# Fitting a nanobody to bacterial translation initiation factor IF-1

Target, IF-1: MPKSKPNVIEVEGTVIEALPNAMFKVELANGHRLLAHVSGKMRMNFIRILAGDRVTVELSPYDLTRGRIVYRYK

Starting nanobody: QLQLVESGGGLVQAGGSLRLSCTASGSFDAMGWFRQGPGKEREFVAVILLSSGSTYYVDSVKGRFTISRDNAKNTLYLQMNSLKSEDTAVYYCAAQEFEGFGGTTYWGKGTRVTVSS

This is the structural model for those sequences.
Amino acid sequence: MPKSKPNVIEVEGTVIEALPNAMFKVELANGHRLLAHVSGKMRMNFIRILAGDRVTVELSPYDLTRGRIVYRYK
Amino acid sequence: QLQLVESGGGLVQAGGSLRLSCTASGSFDAMGWFRQGPGKEREFVAVILLSSGSTYYVDSVKGRFTISRDNAKNTLYLQMNSLKSEDTAVYYCAAQEFEGFGGTTYWGKGTRVTVSS
């Protein structure tokens, strides 16, 4: 049986700034700011991320200042 | 200086309710509850972002547990209803202080919850 994935928090945010190595500064609707990677799946599907884009971010509940972008809204 | 002081754990029958408290000294950006059952890794239960009041829960407790904060008393609560034997764990209060795009997490000592059939 595969192990369950770690618990994550899914939140929506807006990309503030693109950084090197597919990292992004993201601000959530509540003003919380964090660093996020784009998911490998999105990179494999050639999803580009730009400042101002709305995104879904998976946060680690053990460190809410780090996340992974898993979806971009059109 | 005390950072996090948990209370409210105990023995309760399945279907019962219990309220955990965590009194925090200091200023934090997020607070939450984690739990560690026998032989298991510590798992996320619930978190609240203190600037907005936004709350998040692990799926297994949605509809049964409610996280809340009393700003006047500087106290975090976890209301646990419809308790099940799988909720048996040591429950930890956690707080995170954000600085820039990073942060520091502080942990309480834990309070034990035992749910009997």
């Amino acid at each position: 049986m595969p192990k369950s994935k770690p618990n994550v928090i899914e939140v929506e945010g807006t990309v503030i700034e693109a950084l090197p190595n597919a990292m992004f500064k993201v601000e959530l609707a509540n003003g919380h700011r964090l660093l996020a990677h784009v998911s490998g799946k999105m990179r494999m599907n050639f999803i580009r991320i730009l400042a101002g884009d709305r995104v879904t971010v998976e946060l680690s509940p053990y460190d809410l200042t780090r996340g992974r972008i898993v979806y971009r809204y059109k | 200086q005390l950072q996090l002081v948990e209370s409210g754990g105990g023995l309760v029958q399945a279907g019962g309710s219990l309220r955990l408290s965590c009194t925090a000294s200091g200023s934090f950006d997020a607070m939450g509850w984690f739990r560690q059952g026998p032989g298991k890794e510590r798992e996320f239960v619930a978190v609240i972002l203190l600037s907005s009041g936004s709350t998040y829960y692990v799926d297994s407790v949605k509809g049964r547990f409610t996280i809340s904060r009393d700003n006047a008393k500087n106290t975090l609560y976890l209301q646990m209803n419809s308790l099940k034997s799988e909720d048996t764990a040591v429950y930890y209060c956690a707080a995170q202080e954000f600085e820039g795009f990073g942060g520091t997490t502080y942990w309480g000592k834990g309070t034990r919850v035992t749910v009997s059939s």

The site on IF-1 combines strand residues, including Ile9, Val11, His32, Leu34 and Leu35, with loop residues such as Asn7, Asn30 and the stretch from Pro61 to Thr65. Numbering runs sequentially along each chain and follows no antibody scheme.

All structures and outcomes here come from computation, with nothing measured at the bench. Each design makes substitutions in the running best nanobody, and they carry forward only if the prediction improves.

## The central patch and its neighbours

Design 1 makes L49D, where binder Leu49 grazes target Asn30 and Leu64. Is this predicted to strengthen or weaken the complex?

Result: Weakens it. The nanobody can no longer be placed reliably. A likely reason is the cost of putting a charged group beside a nonpolar leucine.

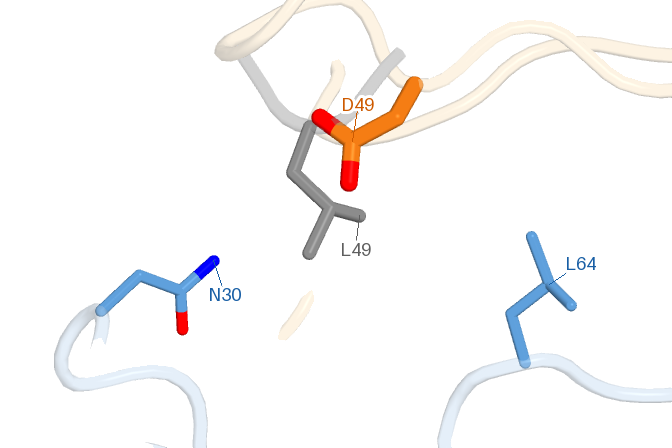
L49D beside target Asn30 and Leu64, with the old side chain gray, the new one orange and target residues blue. Dashes in these pictures mark polar contacts in a single prediction; a bond that most other predictions lack is treated as absent in the text.

Design 2 combines Y56I and F98S. Binder Tyr56 rests on target Ile9 and Val11, and binder Phe98 on target His32, Leu64 and Thr65. In predicted binding, is this an improvement or a regression?

Result: A regression. No dependable pose emerges. Removing two rings probably sacrifices packing, though neither substitution can be blamed individually.

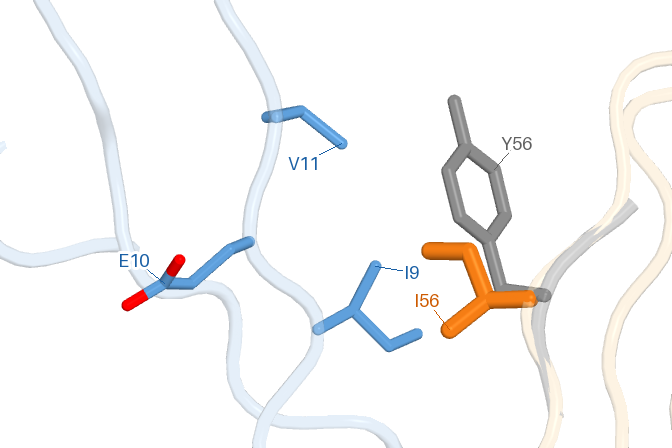
Y56I, overlaid on the earlier pose, with target Ile9, Glu10 and Val11.

Design 3 combines L49F and S52D. Binder Leu49 grazes target Asn30 and Leu64, while binder Ser52 just reaches that asparagine. Does the pair raise, lower or preserve predicted binding?

Result: Raises it greatly, and both substitutions enter the running best. Binder Phe49 sits against target His32 and Leu64, while binder Asp52 remains peripheral. The backbones of binder Arg42 and Phe44 gain hydrogen bonds to target Asn7, and binder Gln96 trades its bond to target Asp63 for one to the target's Pro61 backbone. The ring plausibly fills space that leucine left open, but its contribution is not isolated.

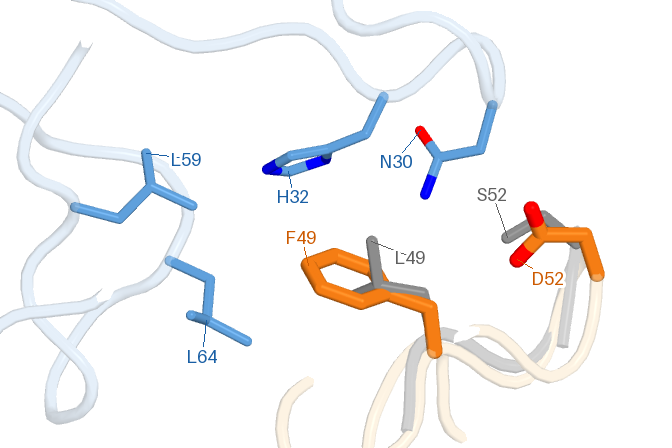
L49F and S52D with target Asn30, His32, Leu59 and Leu64.

Design 4 makes S51G, where binder Ser51 brushes target Asn30. Is complex formation predicted to be favoured or disfavoured?

Result: Strongly disfavoured. The glycine has no steady target contact. Binder Phe34 leaves target Tyr62, and binder Arg42 loses its backbone hydrogen bonds, although its neighbours gain contacts. Glycine's flexibility may unsettle the binder loop.

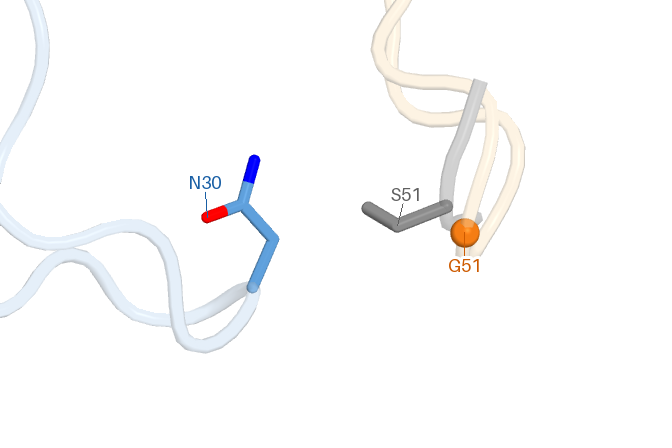
S51G beside target Asn30.

Design 5 makes T105V, where binder Thr105 hydrogen-bonds to the backbone of target Tyr62. Does this strengthen or weaken the modelled complex?

Result: Does neither, so the threonine stays. Valine only skims the tyrosine and the pose shifts. Binder Arg42 loses its hydrogen bonds and binder Phe34 leaves target Tyr62, but binder Phe44 gains target Leu59, Ser60 and Leu64, which may compensate.

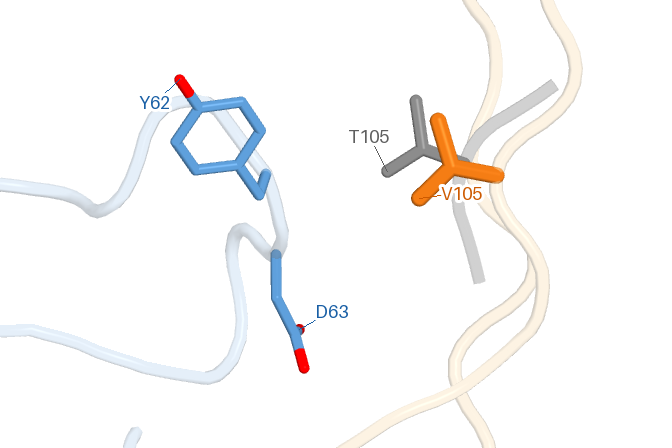
T105V with target Tyr62 and Asp63.

## The aromatic contacts

Design 6 makes Y56V, where binder Tyr56 covers target Ile9 and Val11. Is predicted binding an improvement or a regression over the running best?

Result: A large regression. The binding pose becomes uncertain. Valine is nonpolar like these partners, but probably too short to cover them.

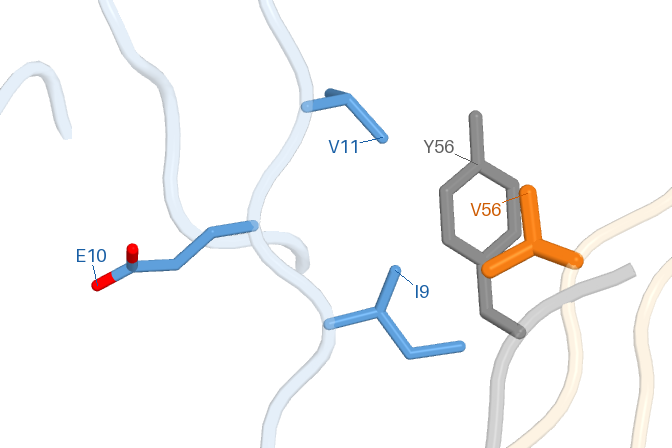
Y56V with target Ile9, Glu10 and Val11.

Design 7 makes F98Y, where binder Phe98 lies against target His32, Leu64 and Thr65. Does this raise, lower or preserve computed binding?

Result: Lowers it sharply. No reliable pose is found. Tyrosine adds only a hydroxyl, which suggests that this spot lacks either room or a hydrogen-bond partner for it.

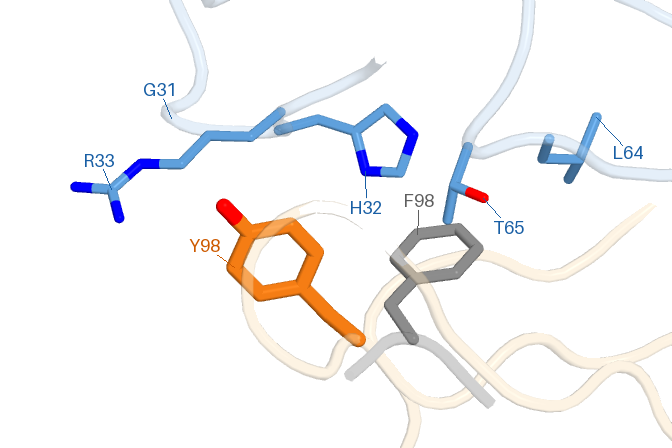
F98Y with target Gly31, His32, Arg33, Leu64 and Thr65.

Design 8 combines F49Y and G100R. Binder Phe49 meets target His32 and Leu64, while binder Gly100 has no consistent partner. Does the prediction favour or disfavour complex formation?

Result: Strongly disfavours it. The nanobody has no convincing placement. A buried hydroxyl could be responsible, as could a bulky, charged arginine replacing a flexible glycine.

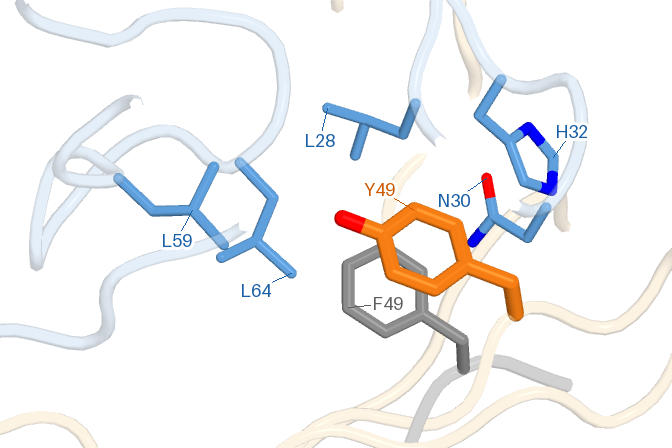
F49Y with target Leu28, Asn30, His32, Leu59 and Leu64.

## Around target Asp63 and Leu64

Design 9 makes Q96I. Binder Gln96 hydrogen-bonds to the backbones of target Pro61 and Leu64 and leans on that leucine. Is the complex expected to strengthen or weaken?

Result: It weakens. Isoleucine keeps the leucine contact, but its side chain cannot form hydrogen bonds. Binder Asp29 now reaches target His32, while binder Arg42 loses its backbone bonds. Nonpolar packing apparently cannot replace glutamine's amide.

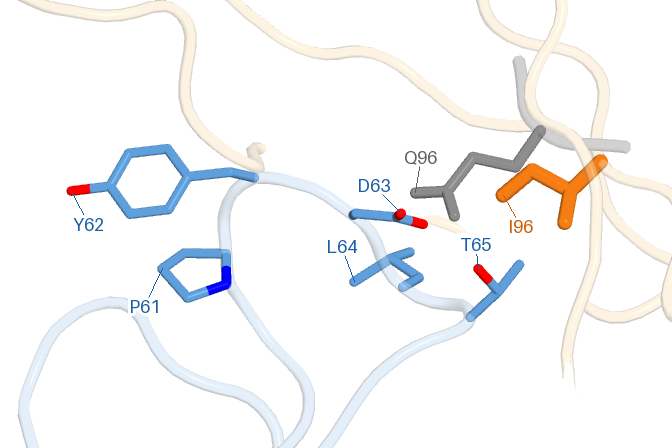
Q96I with the target loop from Pro61 to Thr65.

Design 10 makes G103T, where binder Gly103 lightly touches target Asp63 and Thr65. In modelled binding, is this an improvement or a regression?

Result: Neither; it performs on par and is not kept. Threonine settles against target Asp63, and the backbone of binder Gly102 gains a hydrogen bond to target Thr65. These extra contacts bring no evident benefit.

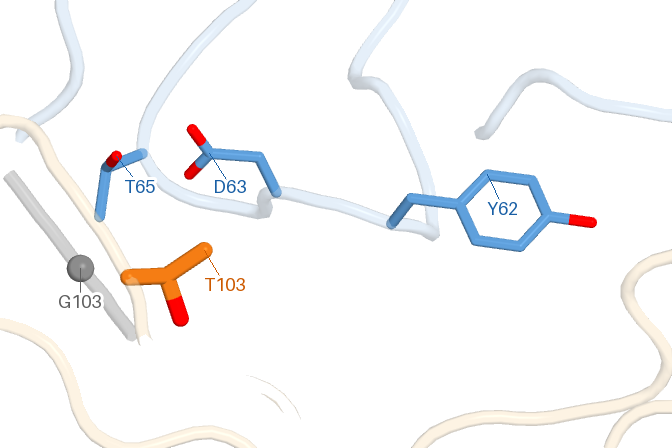
G103T with target Tyr62, Asp63 and Thr65.

Design 11 makes F49N, where binder Phe49 rests on target His32 and Leu64. Is this predicted to raise, lower or preserve binding?

Result: Lowers it greatly. No trustworthy pose remains. A small polar amide probably cannot cover this patch as the ring does, and this lone substitution supports the importance of binder Phe49.

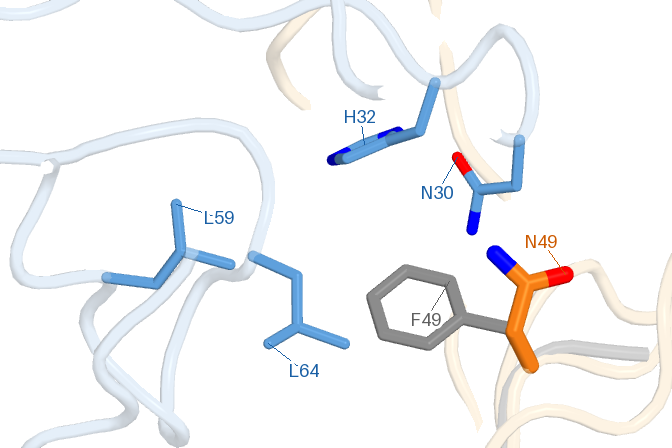
F49N, overlaid on the earlier pose, with target Asn30, His32, Leu59 and Leu64.

## The rim at target Asn30

Design 12 combines S54Y and G100E. Binder Ser54 grazes target Asn30, and binder Gly100 makes no lasting contact. Is modelled complex formation favoured or disfavoured?

Result: Strongly disfavoured. The tyrosine presses against target Asn30, while the glutamate finds no steady partner. The pose shifts, separating binder Phe49 from target Leu64. Either bulk at the rim or loss of the glycine could be the cause.

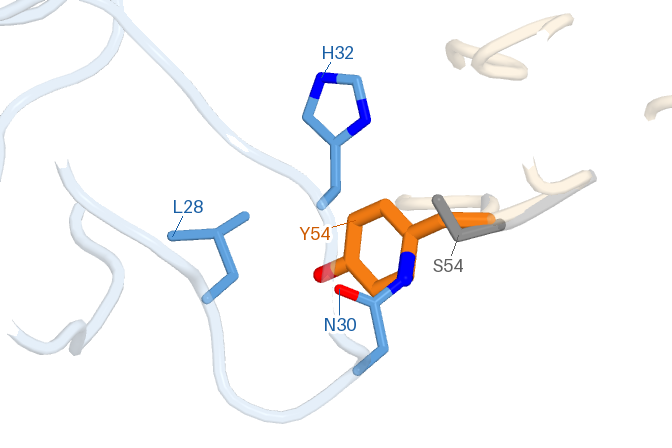
S54Y, with the old binder overlaid on the new pose, beside target Leu28, Asn30 and His32.

Design 13 makes S54T, again where binder Ser54 grazes target Asn30. Does this strengthen or weaken the predicted complex?

Result: Strengthens it, and S54T joins L49F and S52D in the running best. Threonine still only brushes the asparagine, so the contacts do not explain the gain. Its branched side chain might steady the local backbone.

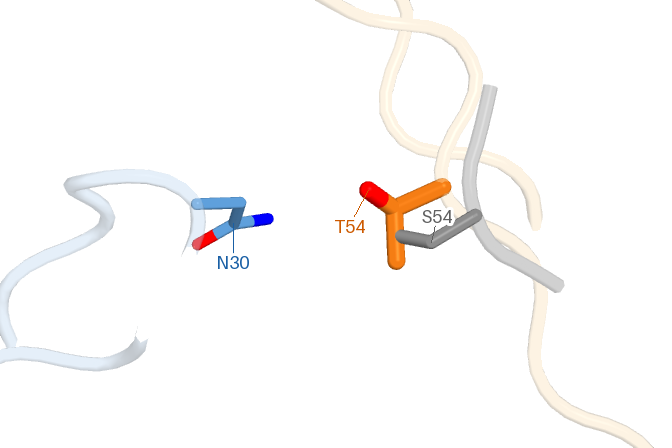
S54T beside target Asn30.

## The backbone of the target loop

Design 14 makes Q96I in the updated running best, where binder Gln96 still hydrogen-bonds to the backbones of target Pro61 and Leu64. Is this a predicted improvement or regression in binding?

Result: A large regression. Isoleucine retains only the packing against target Leu64, the pose moves, and binder Arg42 again loses its bonds. The missing amide is the likely cause in both backgrounds.

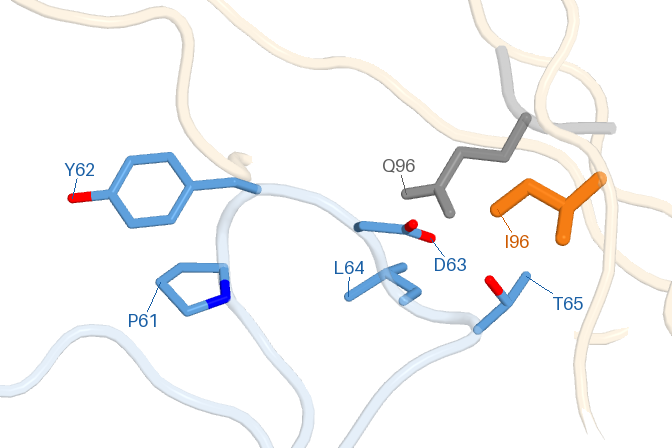
Q96I with target Pro61, Tyr62, Asp63, Leu64 and Thr65.

Design 15 makes T105I, where binder Thr105 hydrogen-bonds to the backbone of target Tyr62. Does this raise, lower or preserve expected binding?

Result: Lowers it. Isoleucine lies against the tyrosine without that bond. Surrounding contacts change much as they do with the tolerated valine, so they do not explain the decline. The extra bulk may be responsible.

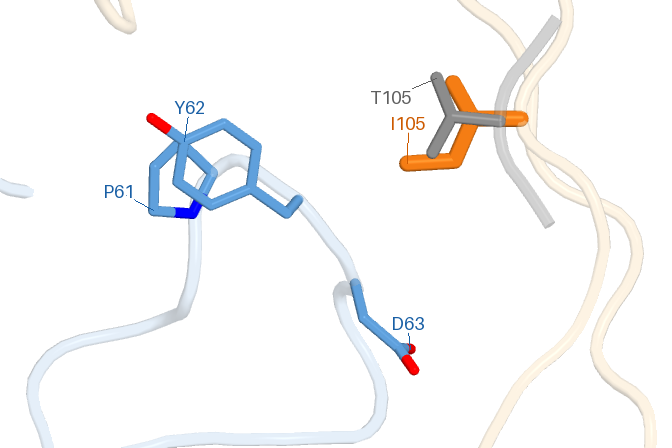
T105I with target Pro61, Tyr62 and Asp63.

Design 16 makes Q96H, where binder Gln96 bridges the backbones of target Pro61 and Leu64. Is complex formation predicted to be favoured or disfavoured?

Result: Strongly disfavoured. Histidine touches the leucine but makes neither hydrogen bond. The pose shifts, and binder Glu43 bonds to target Asn7 as binder Arg42 lets go. Although polar, the rigid ring probably cannot reproduce glutamine's geometry.

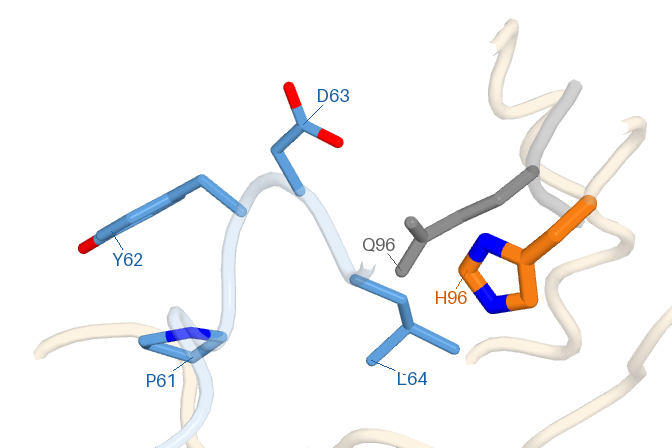
Q96H with target Pro61, Tyr62, Asp63 and Leu64.

## The whole interface

The overall best is design 13, carrying L49F, S52D and S54T. Its predicted binding is far better than the starting nanobody's, and its interface is modelled with moderate confidence.

Final nanobody: QLQLVESGGGLVQAGGSLRLSCTASGSFDAMGWFRQGPGKEREFVAVIFLSDGTTYYVDSVKGRFTISRDNAKNTLYLQMNSLKSEDTAVYYCAAQEFEGFGGTTYWGKGTRVTVSS

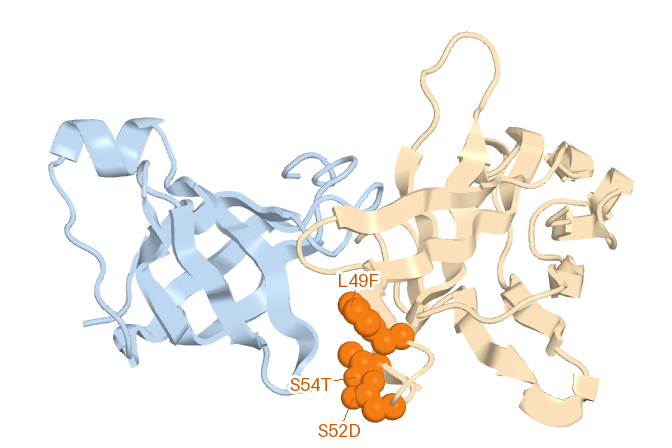
The final complex, with the target pale blue, the binder pale orange and the substituted side chains as orange spheres.

The predictions favour aromatic coverage of IF-1's nonpolar surface. Binder Phe49 and Phe98 share target His32 and Leu64, and binder Tyr56 covers target Ile9 and Val11. Binder Phe34, Phe44 and Trp107 surround target Pro61 and Tyr62, while binder Phe101 reaches target Lys25, Leu34 and Leu35, though these rings are untested by substitution.

Among polar positions on the binder, the predictions favour glutamine at 96 for bonding to the target's loop backbone, threonine at 54, serine over glycine at 51, and a compact threonine or valine at 105. They disfavour small polar or acidic residues at 49, an added hydroxyl at 98, a short side chain at 56, isoleucine or histidine at 96, and isoleucine at 105. Charged residues at binder position 100 appear only in paired substitutions that fare poorly, so keeping glycine there is the cautious choice.